# A nanobody against an Erysipelotrichia nucleotide kinase

The starting design is a 123-residue nanobody that rests against a nucleotide kinase from Erysipelotrichia, using its CDR2 and CDR3 loops and part of its framework. All structures and outcomes here come from computer predictions, not from experiments.

Target sequence: MVKIITGKVNAGKTTTLLKTYRLDRKGDGFAAIKKMNGNEVYGYNMFHLSNDNIIPWMVHQKYFLRDFTKTGKFGPFYLNLDLLAMLESIIDELIAQRISPIYLDEVGVLEINGGGYHNILKKLLSSGLDLVITVRDDLVKPVASHFDIKDYELVQVQGEE

Starting design: QVQLVETGGGLVQAGGSLRLSCVASGGTISTYNMGWFRQAPGKERDFVAGIWKVGGYIYYQDSVKGRFTISRDNAKNTVYLQMNSLKPEDTAVYYCKAVRLSRASGGKRYEVWGRGTLVTVSS

Structure prediction before any mutation:
Amino acid sequence: MVKIITGKVNAGKTTTLLKTYRLDRKGDGFAAIKKMNGNEVYGYNMFHLSNDNIIPWMVHQKYFLRDFTKTGKFGPFYLNLDLLAMLESIIDELIAQRISPIYLDEVGVLEINGGGYHNILKKLLSSGLDLVITVRDDLVKPVASHFDIKDYELVQVQGEE
Amino acid sequence: QVQLVETGGGLVQAGGSLRLSCVASGGTISTYNMGWFRQAPGKERDFVAGIWKVGGYIYYQDSVKGRFTISRDNAKNTVYLQMNSLKPEDTAVYYCKAVRLSRASGGKRYEVWGRGTLVTVSS
């Protein structure tokens, strides 16, 4: 079963994903937590749901101080590519142990273009595990088409900000 | 059921070092994801460092990276936190945490915390 939590930017998709995880206290996954500098986005941290670990994921180019050993780029952000390798290894372990559901936050343009969670999501879709993902409302059809997701439950969230 | 006991806290001058130990009993830590958290007075408990059981991946909060080192000794059933270049803002109660997911229940989270050990860094 694939569940897609959808809505506009800042509509509360990540909060809804976290609430869903906390209510069930089952499965594992990763949430993208925005880090601000005043009114500007500094970057994003990756929050590992089962163990509360936090890892820098993206840093905006204006604040980047060569923070990552292996570095990618997406729009104005530098990406921590060592994190992606670590996430793939963790997902392999979760699949082997049949840990379900798996939560992935912020599936979108980066993944459609073969980056970010792309390889992880392909593995998870072929695994038979239940998935909960967040996707911006205008990206639901492109994401479903790219990954050949034919059956999914859609959960629409409305922004409060 | 795993039980965790932290030791090695104390009073230290700024710039000094401490080594915290987290000794486990009632089970082996090799099957757990292990971590250190801290709680400063009046603040919420905050992540410090973690070590994932598969591949030995290590996680650090930004403010401690380069100063703190987490390690695991499975033979001694112990996780360590080496704290160097200590600052007054590192003053907190430090907690050890162990987490595993249950295969039998499809991934239900089980976590255990230690009692904590106080670290005071004087200026």

Numbering runs sequentially along each chain, without an antibody scheme. CDR2 covers target His48 and a helix bearing Met86, Ser89, Ile90 and Glu93. CDR3 lies along the target loops around Gly27 and Ser50, and its Lys97 and Arg109 form salt bridges with target Asp52. In the framework, Phe37 and Phe47 lean on target Asp52 and Asn53, while binder Asp62 pairs with target Lys35.

Each candidate is built from and compared with the current lead, initially this design.

## Tyrosines 57 and 59 to phenylalanine, arginine 103 to glutamate

In CDR2, Tyr57 rests on target Met86 and Ser89, while binder Tyr59 hydrogen-bonds to target His48 and contacts Asn53, Ile55 and Met86. CDR3's Arg103 meets target Gln97.

Computed binding goes down, and no reliable pose emerges. Losing the hydroxyl that bonds to His48 may contribute, but the three swaps cannot be separated.

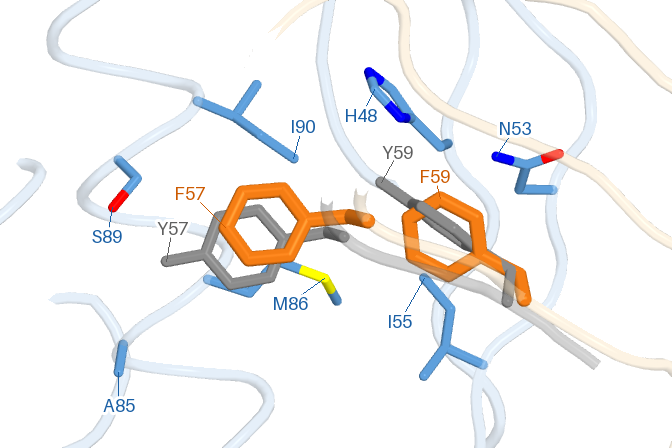
Tyrosines 57 and 59 to phenylalanine near target His48, Met86 and Ser89, with old side chains gray, new ones orange and target residues blue. In every panel, a dashed line is a polar contact in that particular model; only those that persist from model to model count as bonds in the text.

## Tyrosine 59 to phenylalanine, leucine 101 to valine

Binder Tyr59 offers its hydroxyl to target His48, and CDR3's Leu101 nestles among target Asp28, Ser50 and Ile99.

This candidate is predicted to bind far worse, and its placement is uncertain. A missing hydrogen bond, looser packing by the shorter valine, or both could be responsible.

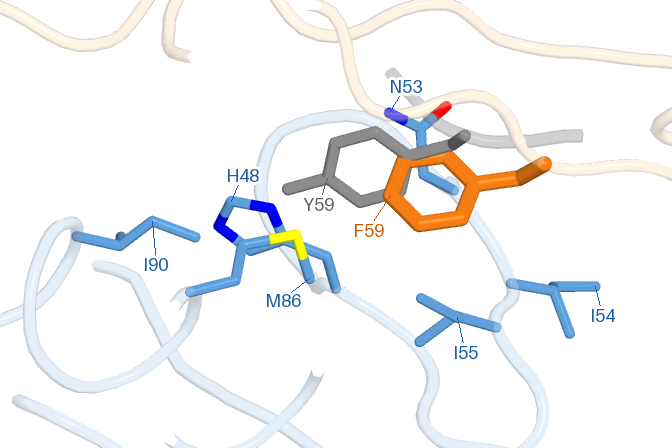
Tyrosine 59 to phenylalanine beside target His48, Asn53 and Met86.

## Valine 99 to glutamine, serine 102 to tryptophan

Within CDR3, Val99 sits against target Asn51 and Ser102 grazes target Ile99.

Computed binding drops sharply, leaving no dependable structure. Both replacements are larger and might crowd the loop.

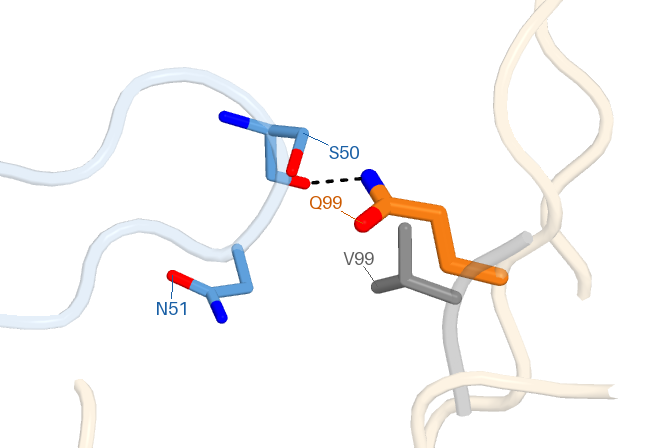
Valine 99 to glutamine near target Ser50 and Asn51.

## Tyrosine 59 to histidine

This swap changes only the CDR2 ring that spans target His48, Asn53, Ile55 and Met86.

The result is a much poorer predicted binder, with no settled pose. Histidine is smaller and more polar, so it probably cannot reproduce tyrosine's reach and packing.

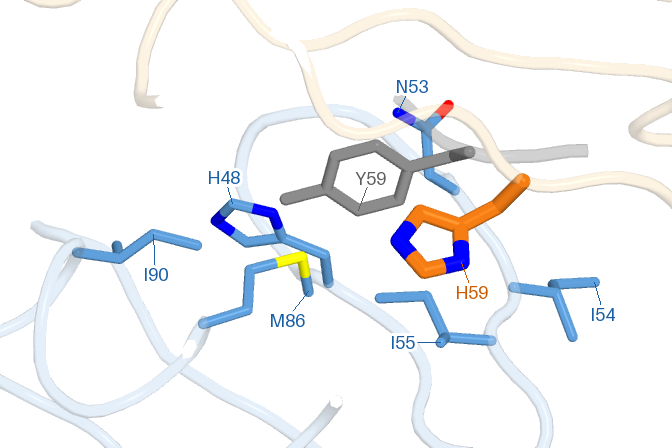
Tyrosine 59 to histidine among target His48, Ile55 and Met86.

## Glycine 50 to glutamate, leucine 101 to alanine

CDR2's Gly50 only brushes target Asn53, whereas binder Leu101 fills space by target Asp28, Ser50 and Ile99.

The pair is computed to be strongly unfavorable, and the new contacts are unresolved. Alanine may leave a cavity, while glutamate may bring an unpaired charge into the interface.

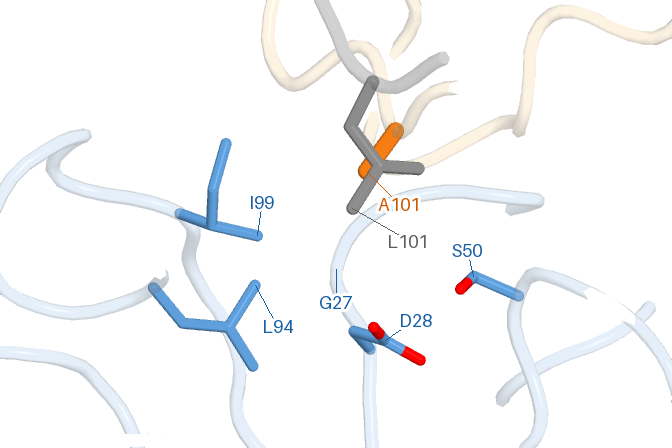
Leucine 101 to alanine, overlaid on the earlier pose, near target Asp28, Ser50 and Ile99.

## Valine 99 to proline

Val99, early in CDR3, touches target Asn51.

With proline there, computed binding falls steeply and the nanobody cannot be placed with confidence. Proline restricts the backbone and lacks an amide hydrogen, so it could distort the loop.

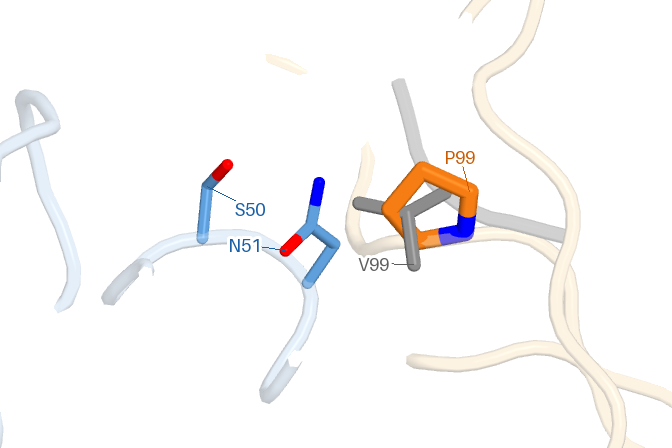
Valine 99 to proline, superimposed on the earlier pose, beside target Ser50 and Asn51.

## Glycine 50 to leucine, tryptophan 52 to leucine, arginine 103 to glycine

Binder Gly50 skims target Asn53, binder Trp52 covers target His48 and Ile90, and binder Arg103 leans on target Gln97.

Computed binding is about level, so the current lead stays. Leu50 packs against target Asn51 and Asn53, Leu52 retains target Ile90, and Gly103 makes only glancing contact. Binder Asn33 gains a hydrogen bond to target Asn51. However, binder Tyr59 and Arg109 lose hydrogen bonds to target His48 and Arg25, and binder Val99 leaves target Asn51. The gains plausibly offset the losses.

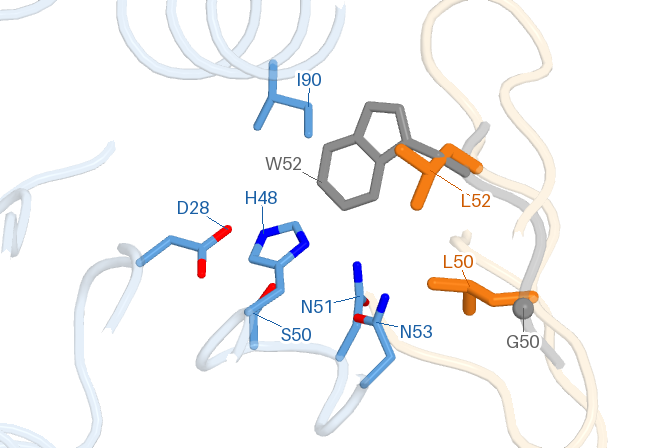
Glycine 50 and tryptophan 52 to leucine near target His48, Asn51, Asn53 and Ile90.

## Tyrosine 57 to isoleucine, lysine 108 to tryptophan

Binder Tyr57 lies on target Met86 and Ser89, while CDR3's Lys108 just reaches target Arg25 and Lys26.

The candidate is predicted to bind worse. Ile57 keeps target Met86 but loses Ser89, and Trp108 settles against target Arg25 and Lys26. These contacts do not clearly explain the decline.

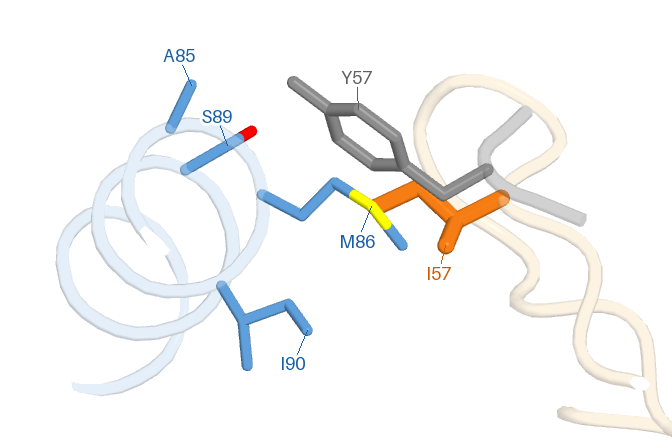
Tyrosine 57 to isoleucine facing target Met86, Ser89 and Ile90.

## Leucine 101 to lysine

Binder Leu101 presents a branched, nonpolar side chain to target Asp28, Ser50 and Ile99.

This swap alone is computed to be highly unfavorable, and gives no trustworthy pose. Despite the nearby aspartate, the site seems to prefer hydrophobic packing, perhaps because stripping water from lysine's charge is costly.

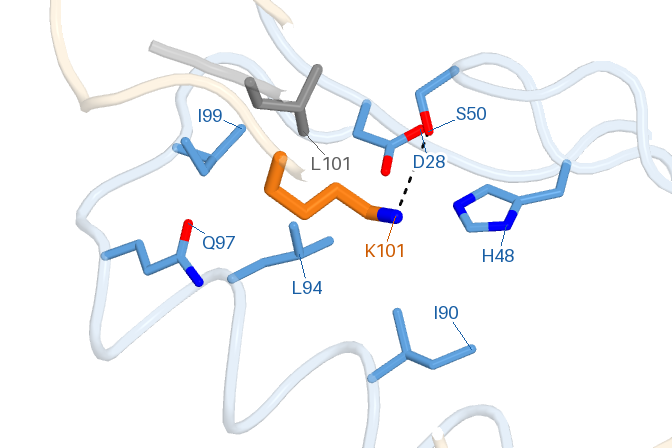
Leucine 101 to lysine among target Asp28, Ser50, Leu94 and Ile99.

## Lysine 97 to tyrosine, glycine 107 to glutamate

In CDR3, Lys97 pairs with target Asp52, and Gly107 shares a backbone hydrogen bond with target Gly27.

Computed binding goes far down, and the arrangement becomes unclear. Tyrosine cannot form the salt bridge, and a side chain at 107 may obstruct the close approach of the backbones.

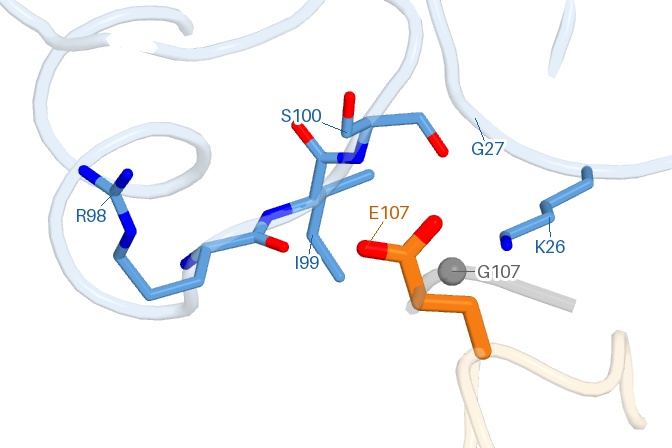
Glycine 107 to glutamate, placed on the earlier pose, near target Lys26, Gly27 and Ser100.

## Tryptophan 52 to asparagine, lysine 53 to serine

CDR2's Trp52 contacts target His48 and Ile90, and its neighbor Lys53 forms a salt bridge with target Glu93.

Together the swaps make a poorer predicted binder whose pose is undetermined. The loss of aromatic surface, positive charge or both is a likely cause.

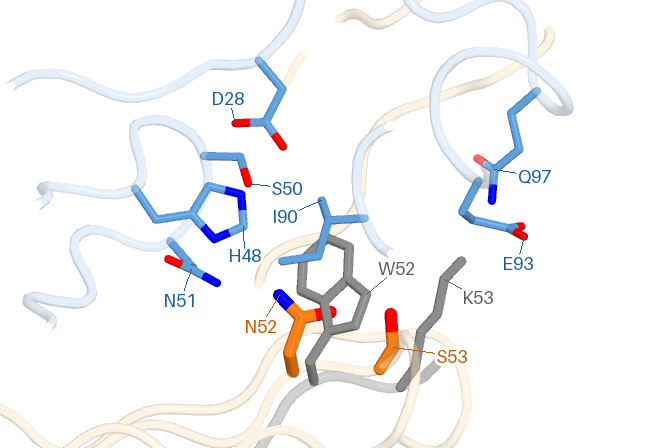
Tryptophan 52 to asparagine and lysine 53 to serine near target His48, Ile90 and Glu93.

## Tyrosine 57 to isoleucine, serine 105 to alanine, glycine 106 to serine

Binder Tyr57 meets target Met86 and Ser89. In CDR3, Ser105 brushes target Lys26 and Gly106 bonds backbone to backbone with target Ser100.

Computed binding is essentially unchanged, and the swaps are not kept. Ile57 now contacts target Met86 and Ile90, Ala105 still grazes target Lys26, and Ser106 loses the backbone bond. Nonpolar packing on the helix may compensate.

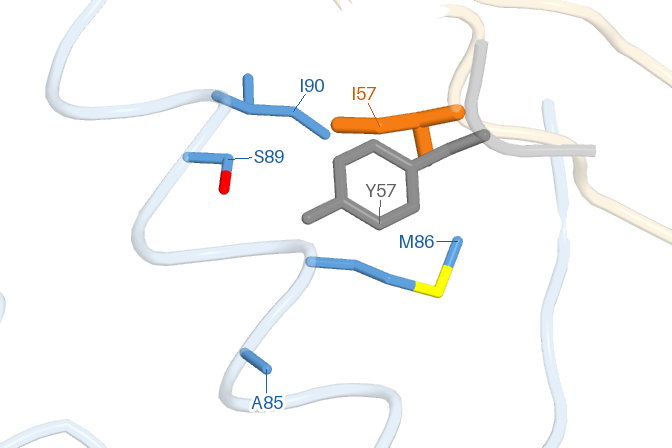
Tyrosine 57 to isoleucine alongside target Met86 and Ile90.

## Lysine 97 to phenylalanine, serine 105 to aspartate

Binder Lys97 balances the charge of target Asp52, while binder Ser105 lightly touches target Lys26.

This candidate is predicted to bind much worse, without a convincing pose. Both candidates lacking Lys97 fare badly, which suggests its salt bridge matters, although neither isolates it.

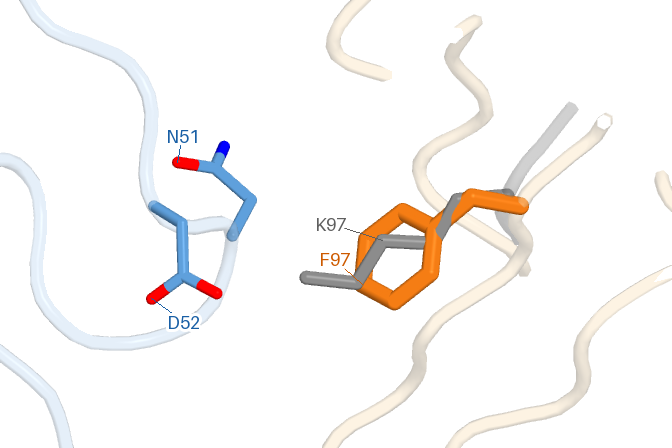
Lysine 97 to phenylalanine beside target Asn51 and Asp52.

## Threonine 28 to serine, tyrosine 57 to glutamine, isoleucine 58 to leucine

Of these binder residues, only Tyr57 has steady contacts, with target Met86 and Ser89. Thr28 lies in CDR1 and Ile58 in CDR2.

Computed binding goes up, and this candidate becomes the current lead. Gln57 stays against target Met86 and hydrogen-bonds to target Ser89. Leu58 skims that same methionine, and Ser28 makes no lasting contact. Binder Trp52 and Tyr59 gain packing with target Leu94 and His48 respectively, while binder Val99 loses target Asn51. Glutamine plausibly suits this partly polar helix surface, but the credit belongs to the whole set.

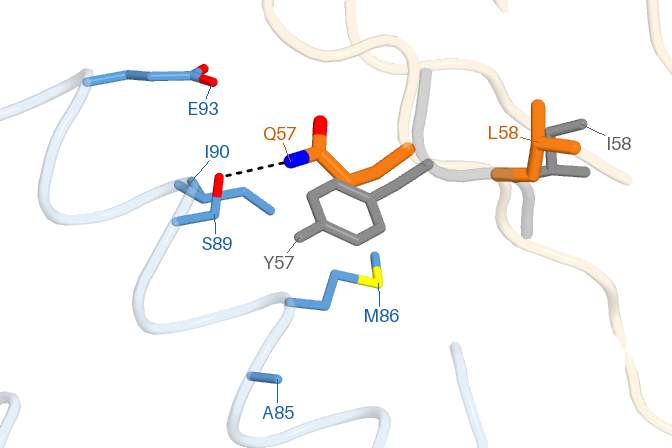
Tyrosine 57 to glutamine and isoleucine 58 to leucine near target Met86 and Ser89.

## Tyrosine 59 to serine, serine 105 to phenylalanine

In the current lead, Tyr59 hydrogen-bonds to target His48 and lies against it, Asn53 and Met86. Binder Ser105 grazes target Lys26.

The combination is computed to be unfavorable. Ser59 bonds to the backbone of target Ile54, and Phe105 remains peripheral. Binder Trp52 shifts from target Glu93 and Leu94 toward His48 and Asn53, binder Asn33 meets target Asn51, and binder Gln57 loses its bond to target Ser89. Removing the tyrosine ring probably unsettles CDR2.

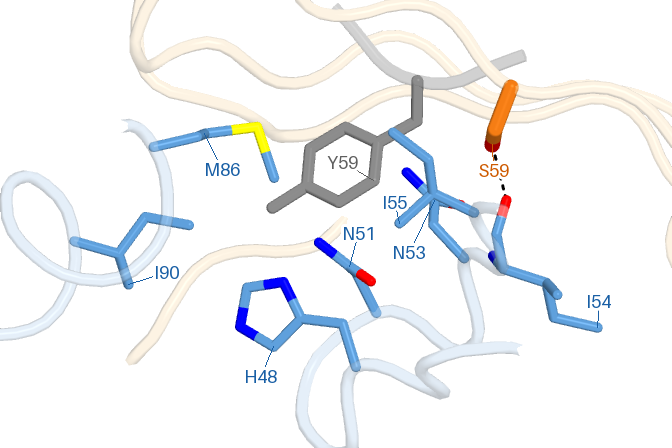
Tyrosine 59 to serine near target His48, Asn53, Ile54 and Met86.

## Arginine 103 to threonine

CDR3's Arg103 rests on target Gln97 at the end of the helix.

Threonine makes a better predicted binder and is carried forward. It touches the same glutamine, so the contacts offer no explanation. A shorter side chain may simply give up less freedom on binding.

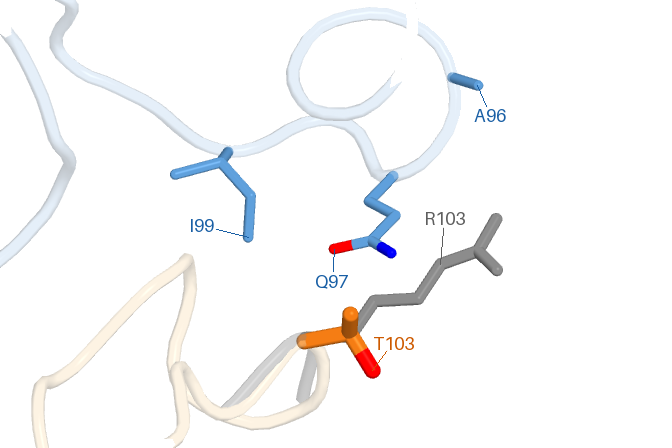
Arginine 103 to threonine beside target Ala96, Gln97 and Ile99.

## Lysine 53 to arginine, glycine 55 to lysine

In the current lead's CDR2, Lys53 only brushes target Gln97, and Gly55 has no stable partner.

The candidate is predicted to bind better, and both swaps are kept. Arg53 remains in glancing contact, while Lys55 hydrogen-bonds to target Ser89. That added link to the helix may explain the gain, though neither swap is tested alone.

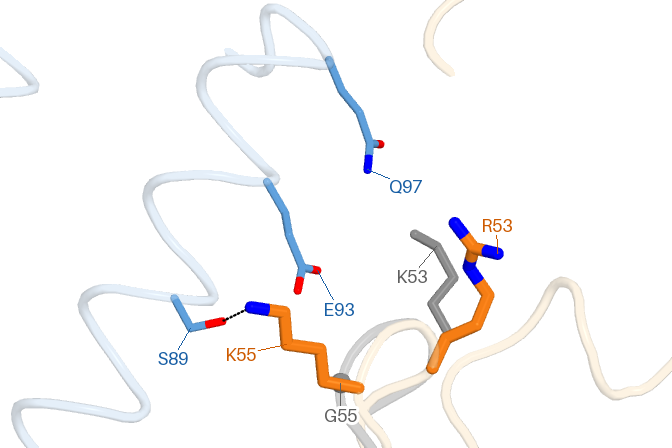
Lysine 53 to arginine and glycine 55 to lysine facing target Ser89, Glu93 and Gln97.

## The resulting design

The last candidate is the best overall and is predicted to bind far better than the start. Its new residues are Ser28, Arg53, Lys55, Gln57, Leu58 and Thr103.

Final design: QVQLVETGGGLVQAGGSLRLSCVASGGSISTYNMGWFRQAPGKERDFVAGIWRVKGQLYYQDSVKGRFTISRDNAKNTVYLQMNSLKPEDTAVYYCKAVRLSTASGGKRYEVWGRGTLVTVSS

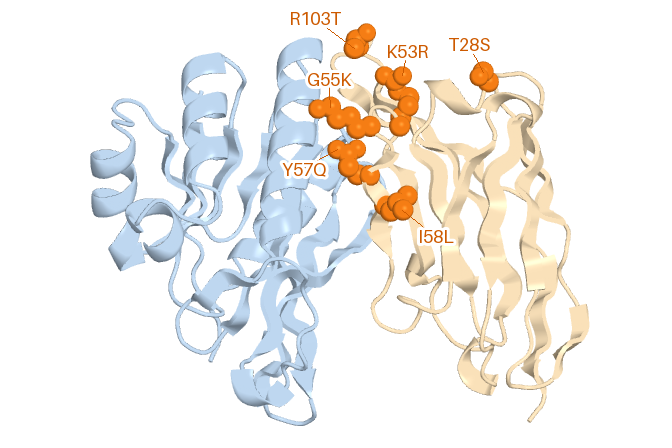
The whole final complex, with the target pale blue, the binder pale orange and side chains that differ from the start as orange spheres.

## What this target wants from a binder

The predictions most clearly favor tyrosine at binder position 59, combining ring packing with a bond to target His48, and a nonpolar leucine at 101 against target Ile99. They also appear to favor a positive charge at 97 facing target Asp52, and hydrophobic bulk at 52 over target Ile90. Binder Gly107 and Arg109 supply backbone bonds, and Phe37, Phe47 and Asp62 add framework contacts, though none is tested individually.

Along the target helix, the favored designs place hydrogen-bonding side chains at binder positions 55 and 57, both reaching target Ser89, and a compact threonine at 103.

The predictions argue against histidine at 59, lysine at 101 and proline at 99. Less certainly, because the evidence comes from combined swaps, they disfavor phenylalanine or serine at 59, shorter side chains at 101 and aromatic rings at 97.